Antibody swaps against an Ignavibacteria SmpA/OmlA protein

The target is a lipoprotein SmpA/OmlA domain-containing protein from Ignavibacteria, possibly just one domain of it: MKKKFLFITLTLAILTSSGCYTVNTLKDQLQNWMGRTETELIHSWGAPSRDYPDGKGGKILIYNEKDYDGSTRIIQMYINKESKIYYFQVRWE

The starting Fv, with its heavy chain (HC) and light chain (LC) each numbered sequentially, is: VH: QVQLVQSGAEVKKPGASVKVSCKASGYTFTDYFMHWVRQAPGQGLEWMGETFVGLGDTTYNEKFKGKATMTRDTSTSTAYMELSSLRSEDTAVYYCTISEIPKFYLDYWGQGTLVTVSS VL: DIVMTQTPLSLSVTPGQPASISCRSSQSLLYSDGENYLEWYLQKPGQSPKLLIYKASNRYSGVPDRFSGSGSGTDFTLKISRVEAEDVGVYYCFQILYEPFTFGQGTKLEIK

Folding the sequences together gives this model.
């Protein structure tokens, strides 16, 4: 949604105006999700763009979001077979 | 370009160990799984296990647990596979290969390392 | 472990003629995303394996269009519409859905 995207981008822009906010700050925020459930994640973030098998009986949830500079932020959330988040990756395209 | 360069051929005696290296370049090393695949002379391919390079977490094919130890050094972009207590049936070509999630296929392979175990 | 069974194990083909290789898995390779995590690899003599087909039917970049993959669930086929001399080698199906990931036995393709 346009307003959801704008609010996320504006929040990041405000944080980066301090001169210290980086992609590492985003990764620190994602670290707080480790050990939480898939249900909690979907309740908070909504449905993922898609999922893939992780090869271990779990799955990888893919979240794609456009950043204000036109790049696509890709967040991969790894869910084990007990439905717990155990890893994440972030990259841009 | 993506490149996987393996260490050279080894000749070992039974009971020894060997450590095969796989130097990666041309991509973000920590975003990939590193897989090891063996091929005994005249035989098919066998998947031995994988390392999720970002975490260092390794999953072994049960057949190779205790035989193979897979590690990596992210500072040198190099993966390693050590084979212990070598026997003649460990004679094979050993390949490293990578997969990226979400692609989930093995599109780049090392050149292979022949390990020969003979008395 | 998922057993991958290829037929035939050996194939001798006249240049310009078609070839077909079958691969059967002991369990379904269809994931909830609607994709089959089945791949085909070619190992030419003296070379490392090379990816031909992924997700059962998608040609990898640079693979000639005479190669096609089909099938779903447990039964898969690789077809070569017109075999060329450079196609000789051993063809492997491979499942990458459940660990341990497993190859078929291989199908050796020769020119007669």
């Amino acid at each position: 949604m346009k307003k959801k995207f704008l609010f996320i981008t504006l929040t990041l822009a405000i944080l980066t105006s301090s001169g210290c906010y980086t992609v590492n700050t985003l990764k620190d925020q994602l670290q707080n999700w480790m050990g939480r459930t898939e249900t909690e994640l979907i309740h908070s973030w909504g449905a993922p763009s898609r999922d893939y098998p992780d090869g271990k009986g779990g799955k990888i949830l893919i979240y794609n979001e456009k950043d204000y500079d036109g790049s696509t932020r890709i967040i991969q959330m790894y869910i084990n077979k007990e439905s717990k988040i155990y890893y994440f990756q972030v990259r841009w395209e | 370009q993506v490149q996987l360069v393996q260490s050279g051929a080894e000749v070992k005696k039974p009971g020894a160990s060997v450590k095969v290296s796989c130097k990666a370049s041309g991509y973000t090393f920590t975003d990939y799984f590193m897989h090891w695949v063996r091929q005994a002379p005249g035989q098919g391919l066998e998947w031995m296990g994988e390392t999720f390079v970002g975490l260092g977490d390794t999953t072994y094919n049960e057949k190779f647990k205790g035989k193979a130890t897979m590690t990596r050094d992210t500072s040198t972009s190099t993966a390693y596979m050590e084979l212990s207590s070598l026997r003649s049936e460990d004679t094979a070509v050993y390949y490293c290969t990578i997969s990226e999630i979400p692609k989930f296929y093995l599109d780049y392979w090392g050149q292979g390392t022949l390990v020969t175990v003979s008395s | 472990d998922i057993v991958m069974t290829q037929t035939p194990l050996s194939l001798s083909v006249t240049p310009g003629q078609p070839a077909s290789i079958s691969c059967r898995s002991s369990q379904s390779l269809l994931y909830s995303d609607g994709e089959n995590y089945l791949e085909w690899y070619l190992q030419k003599p003296g070379q490392s394996p090379k990816l031909l087909i992924y997700k059962a039917s998608n040609r990898y970049s640079g693979v000639p269009d005479r190669f096609s993959g089909s099938g779903s669930g447990t039964d898969f086929t690789l077809k070569i519409s017109r075999v060329e001399a450079e196609d000789v080698g051993v063809y492997y199906c491979f499942q990458i859905l459940y660990e341990p990931f497993t190859f078929g036995q291989g199908t050796k393709l020769e020119i007669k």

Everything said here about structures and binding outcomes comes from computational prediction, not measurement.

Step 1, LC E99Q, is predicted to be deleterious. In CDR-L3, E99 forms a salt bridge with target K56 and a main-chain hydrogen bond with target G55. With glutamine, the antibody can no longer be placed reliably on the target. The two side chains are nearly the same size, so the lost negative charge is the likely cause. The starting design remains the current lead.

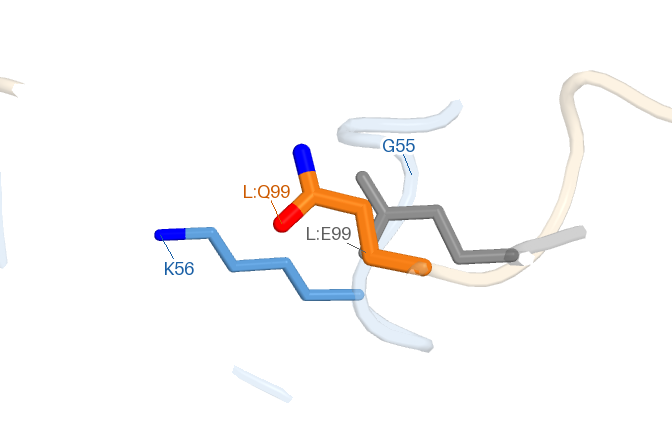
LC E99Q, with the old side chain in gray, the new one in orange, and target G55 and K56 in blue. Only one of the repeated predictions is pictured each time, with dashes for its possible hydrogen bonds; a bond that most other predictions lack is treated as absent in the text.

Step 2 tries HC P102G, which is also predicted to be deleterious and is dropped. This CDR-H3 proline rests against target Y52, while the glycine variant has no dependable binding mode. Glycine removes the ring and frees the backbone, so proline may be supplying both a snug contact and the loop's shape.

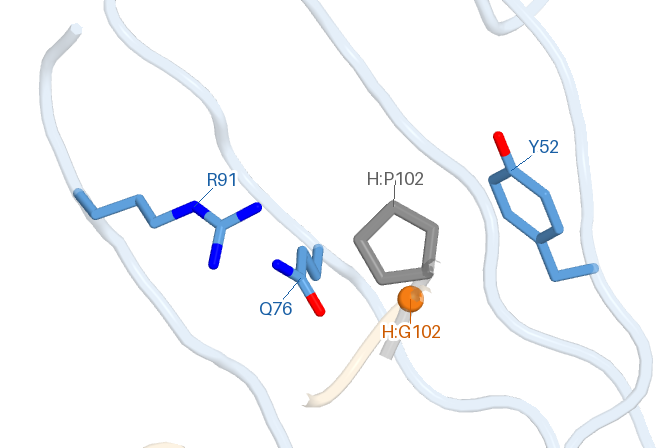
HC P102G overlaid on the earlier design's pose, with target Y52, Q76 and R91.

Step 3, HC F52L, is predicted to be beneficial and becomes the current lead. Leucine in CDR-H2 lies against target Y78 and Y87, as phenylalanine does. The new contacts appear in CDR-H3, where HC I101 reaches target Q76 and HC F104 meets target Y52. A smaller hydrophobic side chain may let the neighboring loop settle closer while still covering the tyrosines.

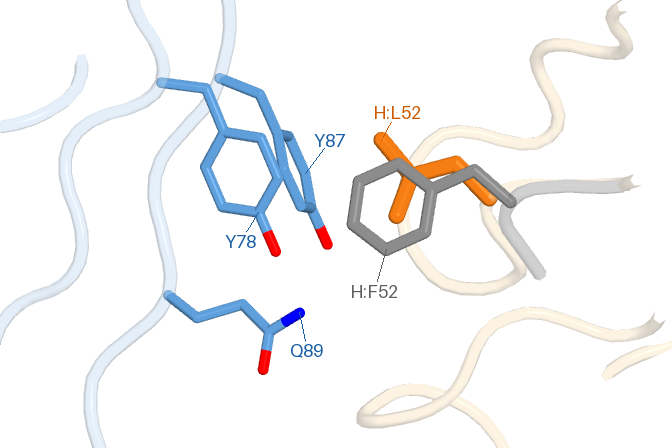
HC F52L beside target Y78, Y87 and Q89.

In step 4 the swap is LC Y37D, and the prediction is strongly deleterious. Y37 of CDR-L1 leans on target P53, a typical pairing of an aromatic ring with proline. Aspartate leaves the complex uncertain, plausibly because a short, charged group is a poor cover for that nonpolar ring. Tyrosine stays.

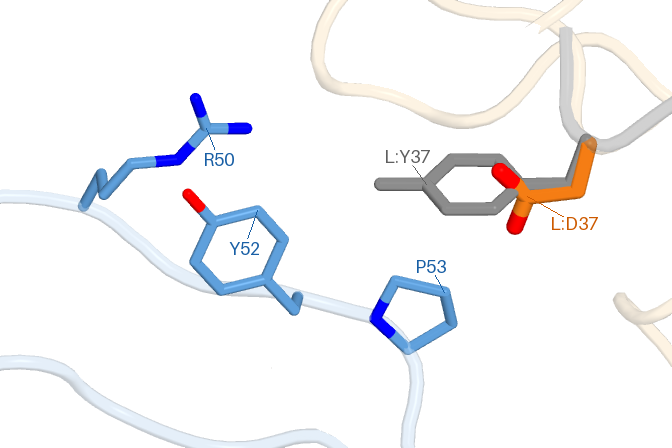
LC Y37D overlaid on the earlier design's pose, with target R50, Y52 and P53.

Step 5 combines HC L52G/LC E99S and is predicted to be strongly deleterious. Glycine removes the side chain touching target Y78 and Y87, and serine removes the charge that pairs with target K56. No convincing complex emerges. Either loss could matter, but their shares cannot be separated, and neither swap is kept.

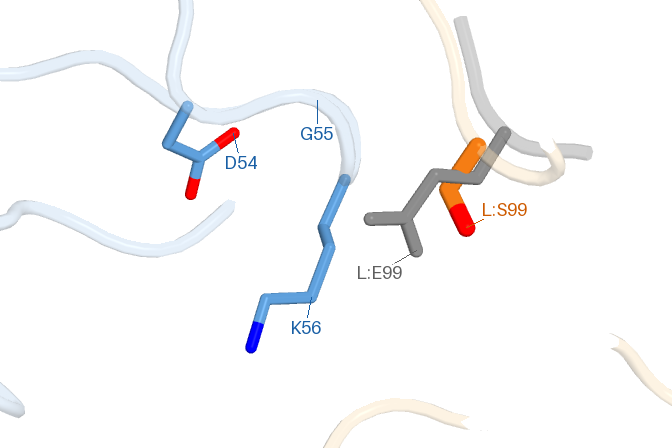
LC E99S near target D54, G55 and K56.

Step 6, HC P102L/LC L97R, has a deleterious predicted effect and is set aside. HC L102 keeps proline's contact with target Y52 and adds target I60, I62 and Q76. Its neighbor HC I101, however, loses its packing against target I60 and Q76 and its backbone hydrogen bond to target R91. Leucine may therefore be displacing a useful residue. LC R97 still touches target P53, but its new charge could also contribute.

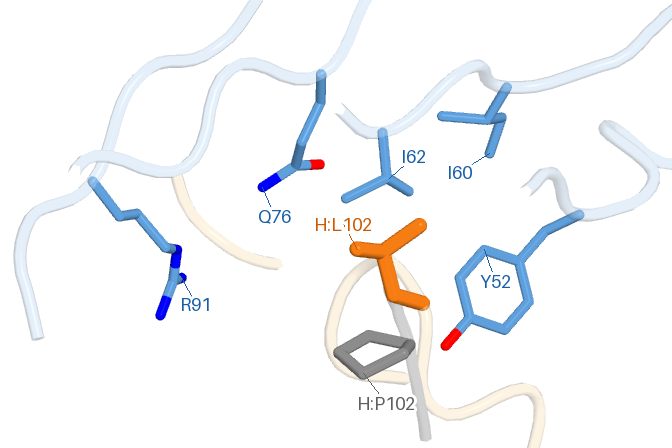
HC P102L among target Y52, I60, I62, Q76 and R91.

For step 7, HC G54R, the prediction is strongly deleterious. This CDR-H2 glycine only grazes target Y87, yet arginine leaves the antibody without a trustworthy placement. So light a contact does not explain the result, though the loop may need glycine's small size or backbone freedom. The current lead stands.

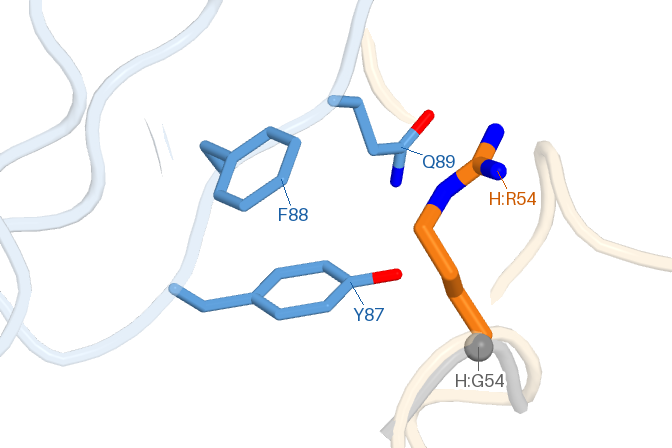
HC G54R overlaid on the earlier design's pose, with target Y87, F88 and Q89.

Step 8 pairs HC L55M/HC F104L and is predicted to be beneficial, so both join the current lead. In CDR-H2, methionine keeps leucine's packing against target Y87, extends to target Y86 and gains a backbone hydrogen bond to Y87. In CDR-H3, L104 touches target Y52 and P53, where phenylalanine at this stage touches only Y52. Flexible nonpolar side chains may fit these rings better, although neither swap can be credited alone.

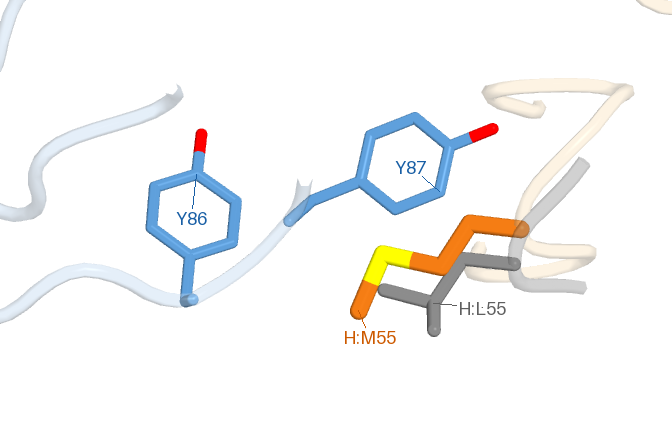
HC L55M beside target Y86 and Y87.

Step 9, LC Y98E, is predicted to be beneficial and is carried forward. The CDR-L3 tyrosine only brushes target G55 and G57, and glutamate only brushes G55, so the contacts do not account for the gain. A negative charge near the loop bearing target K56 might help, but no new salt bridge is seen.

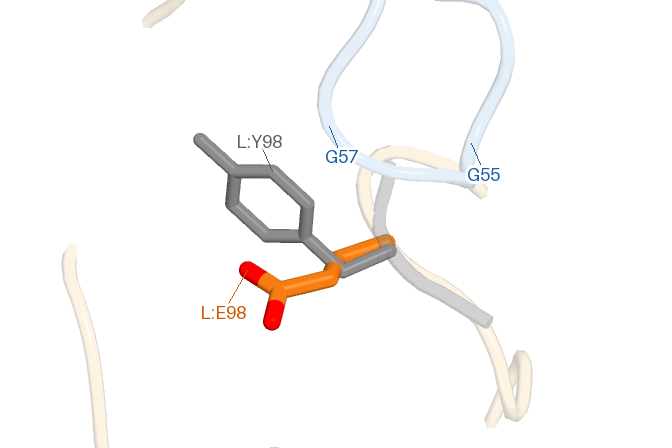
LC Y98E near target G55 and G57.

Step 10 brings HC V53P/LC Y31W, with a neutral predicted effect. HC V53 has no consistent target contact, whereas proline touches target Q89 and makes a backbone hydrogen bond to target Y87. In CDR-L1, W31 keeps the packing on target D51, Y52 and P53 and adds K59, but lacks tyrosine's hydrogen bonds to D51 and the Y52 backbone. Elsewhere, HC D31 and G56 gain hydrogen bonds, HC L52 loses target Y78, and HC M55 trades target Y86 for F88. Gains and losses seem to cancel, and the current lead is unchanged.

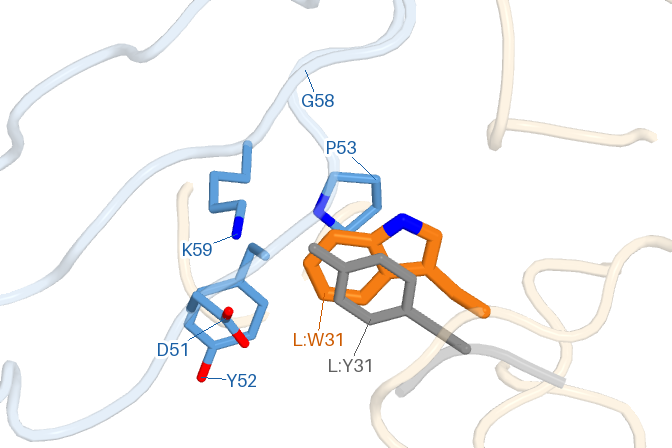
LC Y31W with target D51, Y52, P53 and K59.

Step 11, LC Y31R/LC E98D, is predicted to be strongly deleterious and is discarded. The variant has no reliable docked arrangement. Arginine replaces a ring that lies across target D51, Y52 and P53, while aspartate shortens a residue that hardly reaches target G55. Losing the ring looks the likelier cause, but step 9 shows that LC position 98 can matter too.

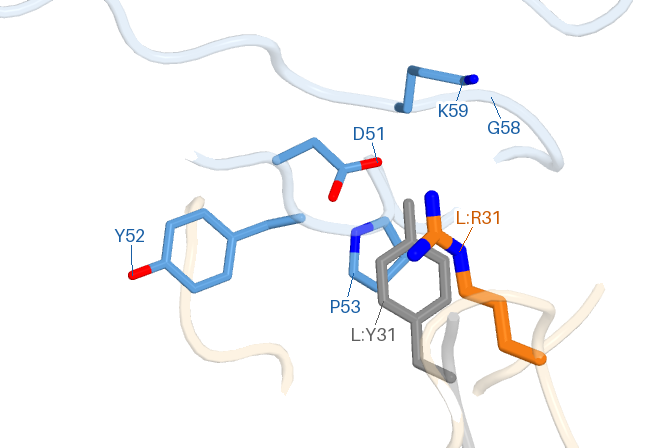
LC Y31R with target D51, Y52, P53 and K59.

In step 12, HC I101F/LC Y37D comes out as strongly deleterious in the prediction. HC I101 nestles against target Y52, I60 and Q76, with backbone hydrogen bonds to Q76 and R91, and LC Y37 covers target P53. The variant yields no credible complex and is dropped. Phenylalanine might crowd its site, but Y37D is already very damaging alone in step 4, so little can be concluded about I101F.

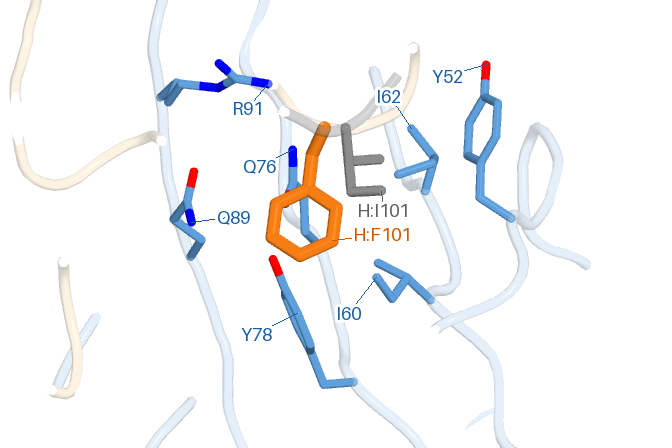
HC I101F overlaid on the earlier design's pose, with target residues including Y52, I60, Q76 and R91.

Step 13, HC E100S/HC P102F, is predicted to be strongly deleterious. Serine gives up the salt bridge to target R91, and phenylalanine puts a bulky ring where proline meets target Y52. The binding mode becomes uncertain. Lost charge pairing, a distorted CDR-H3 or both could be responsible, and the current lead holds.

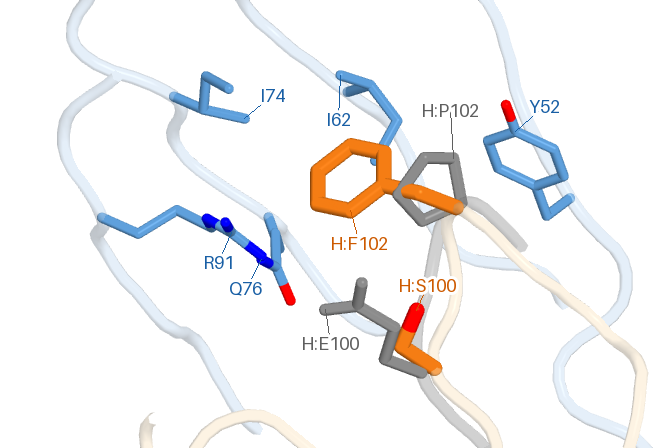
HC E100S/HC P102F with target Y52, I62, I74, Q76 and R91.

Step 14 tests LC Y31W alone, and it is predicted to be neutral. This time tryptophan hydrogen-bonds to target D51 and lies against target Y52, P53 and K59, though tyrosine's bond to the Y52 backbone is absent. The site apparently accepts another aromatic with a hydrogen bond donor. With no clear gain, tyrosine is retained.

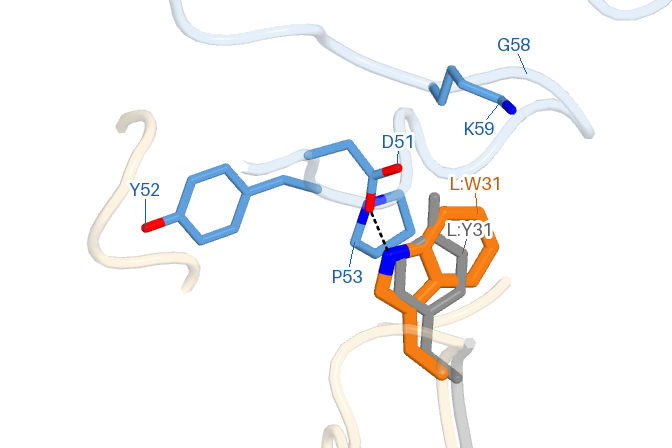
LC Y31W beside target D51, Y52, P53 and K59.

With step 15, LC Y37W, the predicted effect is strongly deleterious. Tryptophan keeps the contact with target P53 and adds target Y52, but HC D31 in CDR-H1 loses its packing and salt bridge with target R91. The larger ring may shift the antibody enough to break that pairing. Together with step 4, this suggests that tyrosine, which stays, is a close fit in both size and chemistry.

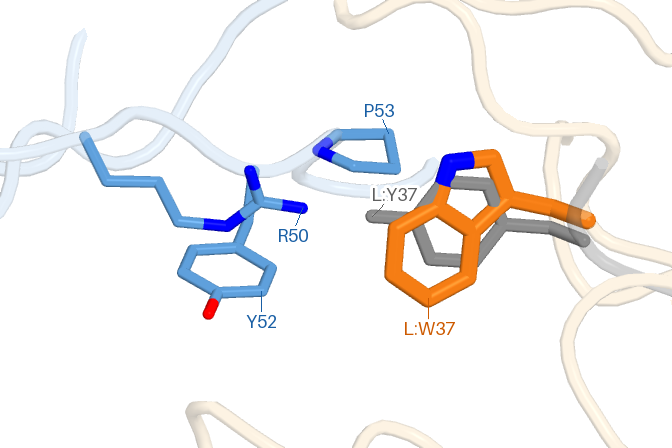
LC Y37W near target R50, Y52 and P53.

Step 16, HC T59E/LC Y31F, is predicted to be strongly deleterious and is not kept. HC T59 hydrogen-bonds to target K56, whereas glutamate merely rests against it, forming no salt bridge despite its charge. LC F31 preserves tyrosine's packing but loses the hydrogen bonds to target D51 and Y52. New backbone hydrogen bonds appear elsewhere, yet HC D31 loses its salt bridge to target R91, HC M55 leaves target Y86, and HC E100 approaches the like-charged target E93. Neither swap can be singled out.

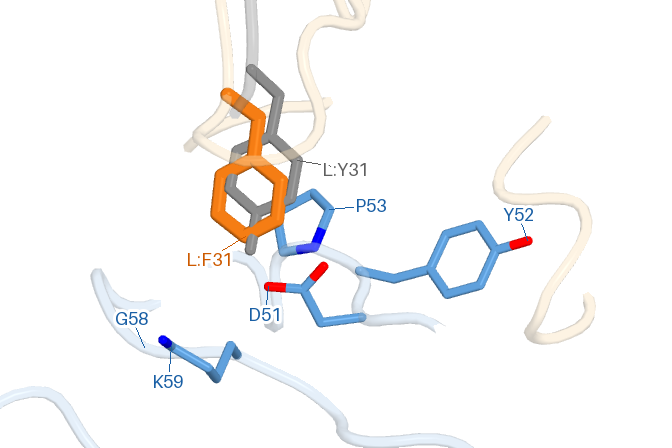
LC Y31F beside target D51, Y52, P53 and K59.

The best design overall carries HC F52L/HC L55M/HC F104L/LC Y98E and is predicted to be far better than the start, with a confidently modelled interface. Its sequence is: VH: QVQLVQSGAEVKKPGASVKVSCKASGYTFTDYFMHWVRQAPGQGLEWMGETLVGMGDTTYNEKFKGKATMTRDTSTSTAYMELSSLRSEDTAVYYCTISEIPKLYLDYWGQGTLVTVSS VL: DIVMTQTPLSLSVTPGQPASISCRSSQSLLYSDGENYLEWYLQKPGQSPKLLIYKASNRYSGVPDRFSGSGSGTDFTLKISRVEAEDVGVYYCFQILEEPFTFGQGTKLEIK

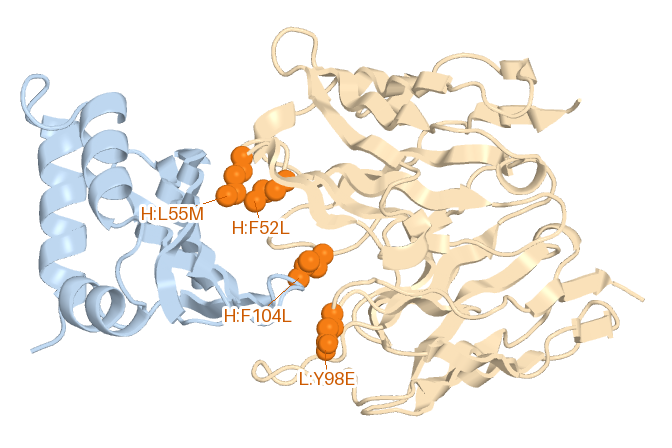
The final complex, with the target in pale blue, the binder in pale orange, and side chains that differ from the start as orange spheres.

For this target, the predictions favor closely fitted packing around target Y52 and P53. That means compact nonpolar residues at HC I101, P102 and L104 and LC L97, tyrosine at LC 37, and tyrosine or tryptophan at LC 31. Over target Y78, Y86 and Y87, they favor the flexible hydrophobic side chains of HC L52 and M55, with glycine kept at HC 54.

They also favor acidic partners for the target's basic residues. LC E99 and HC E50 pair with target K56, helped by a hydrogen bond from HC T59, while HC D31 and E100 pair with target R91, and LC D33 with target R50. Of these, only LC E99 is tested by a single swap. Glutamate is also preferred to tyrosine at LC 98, despite little direct contact.

The predictions argue against neutralizing LC E99, replacing HC P102, putting arginine at HC 54, and using aspartate or tryptophan at LC 37. They also discourage adding bulk just to gain contacts, since a larger side chain can touch more of the target while costing a salt bridge or hydrogen bond elsewhere.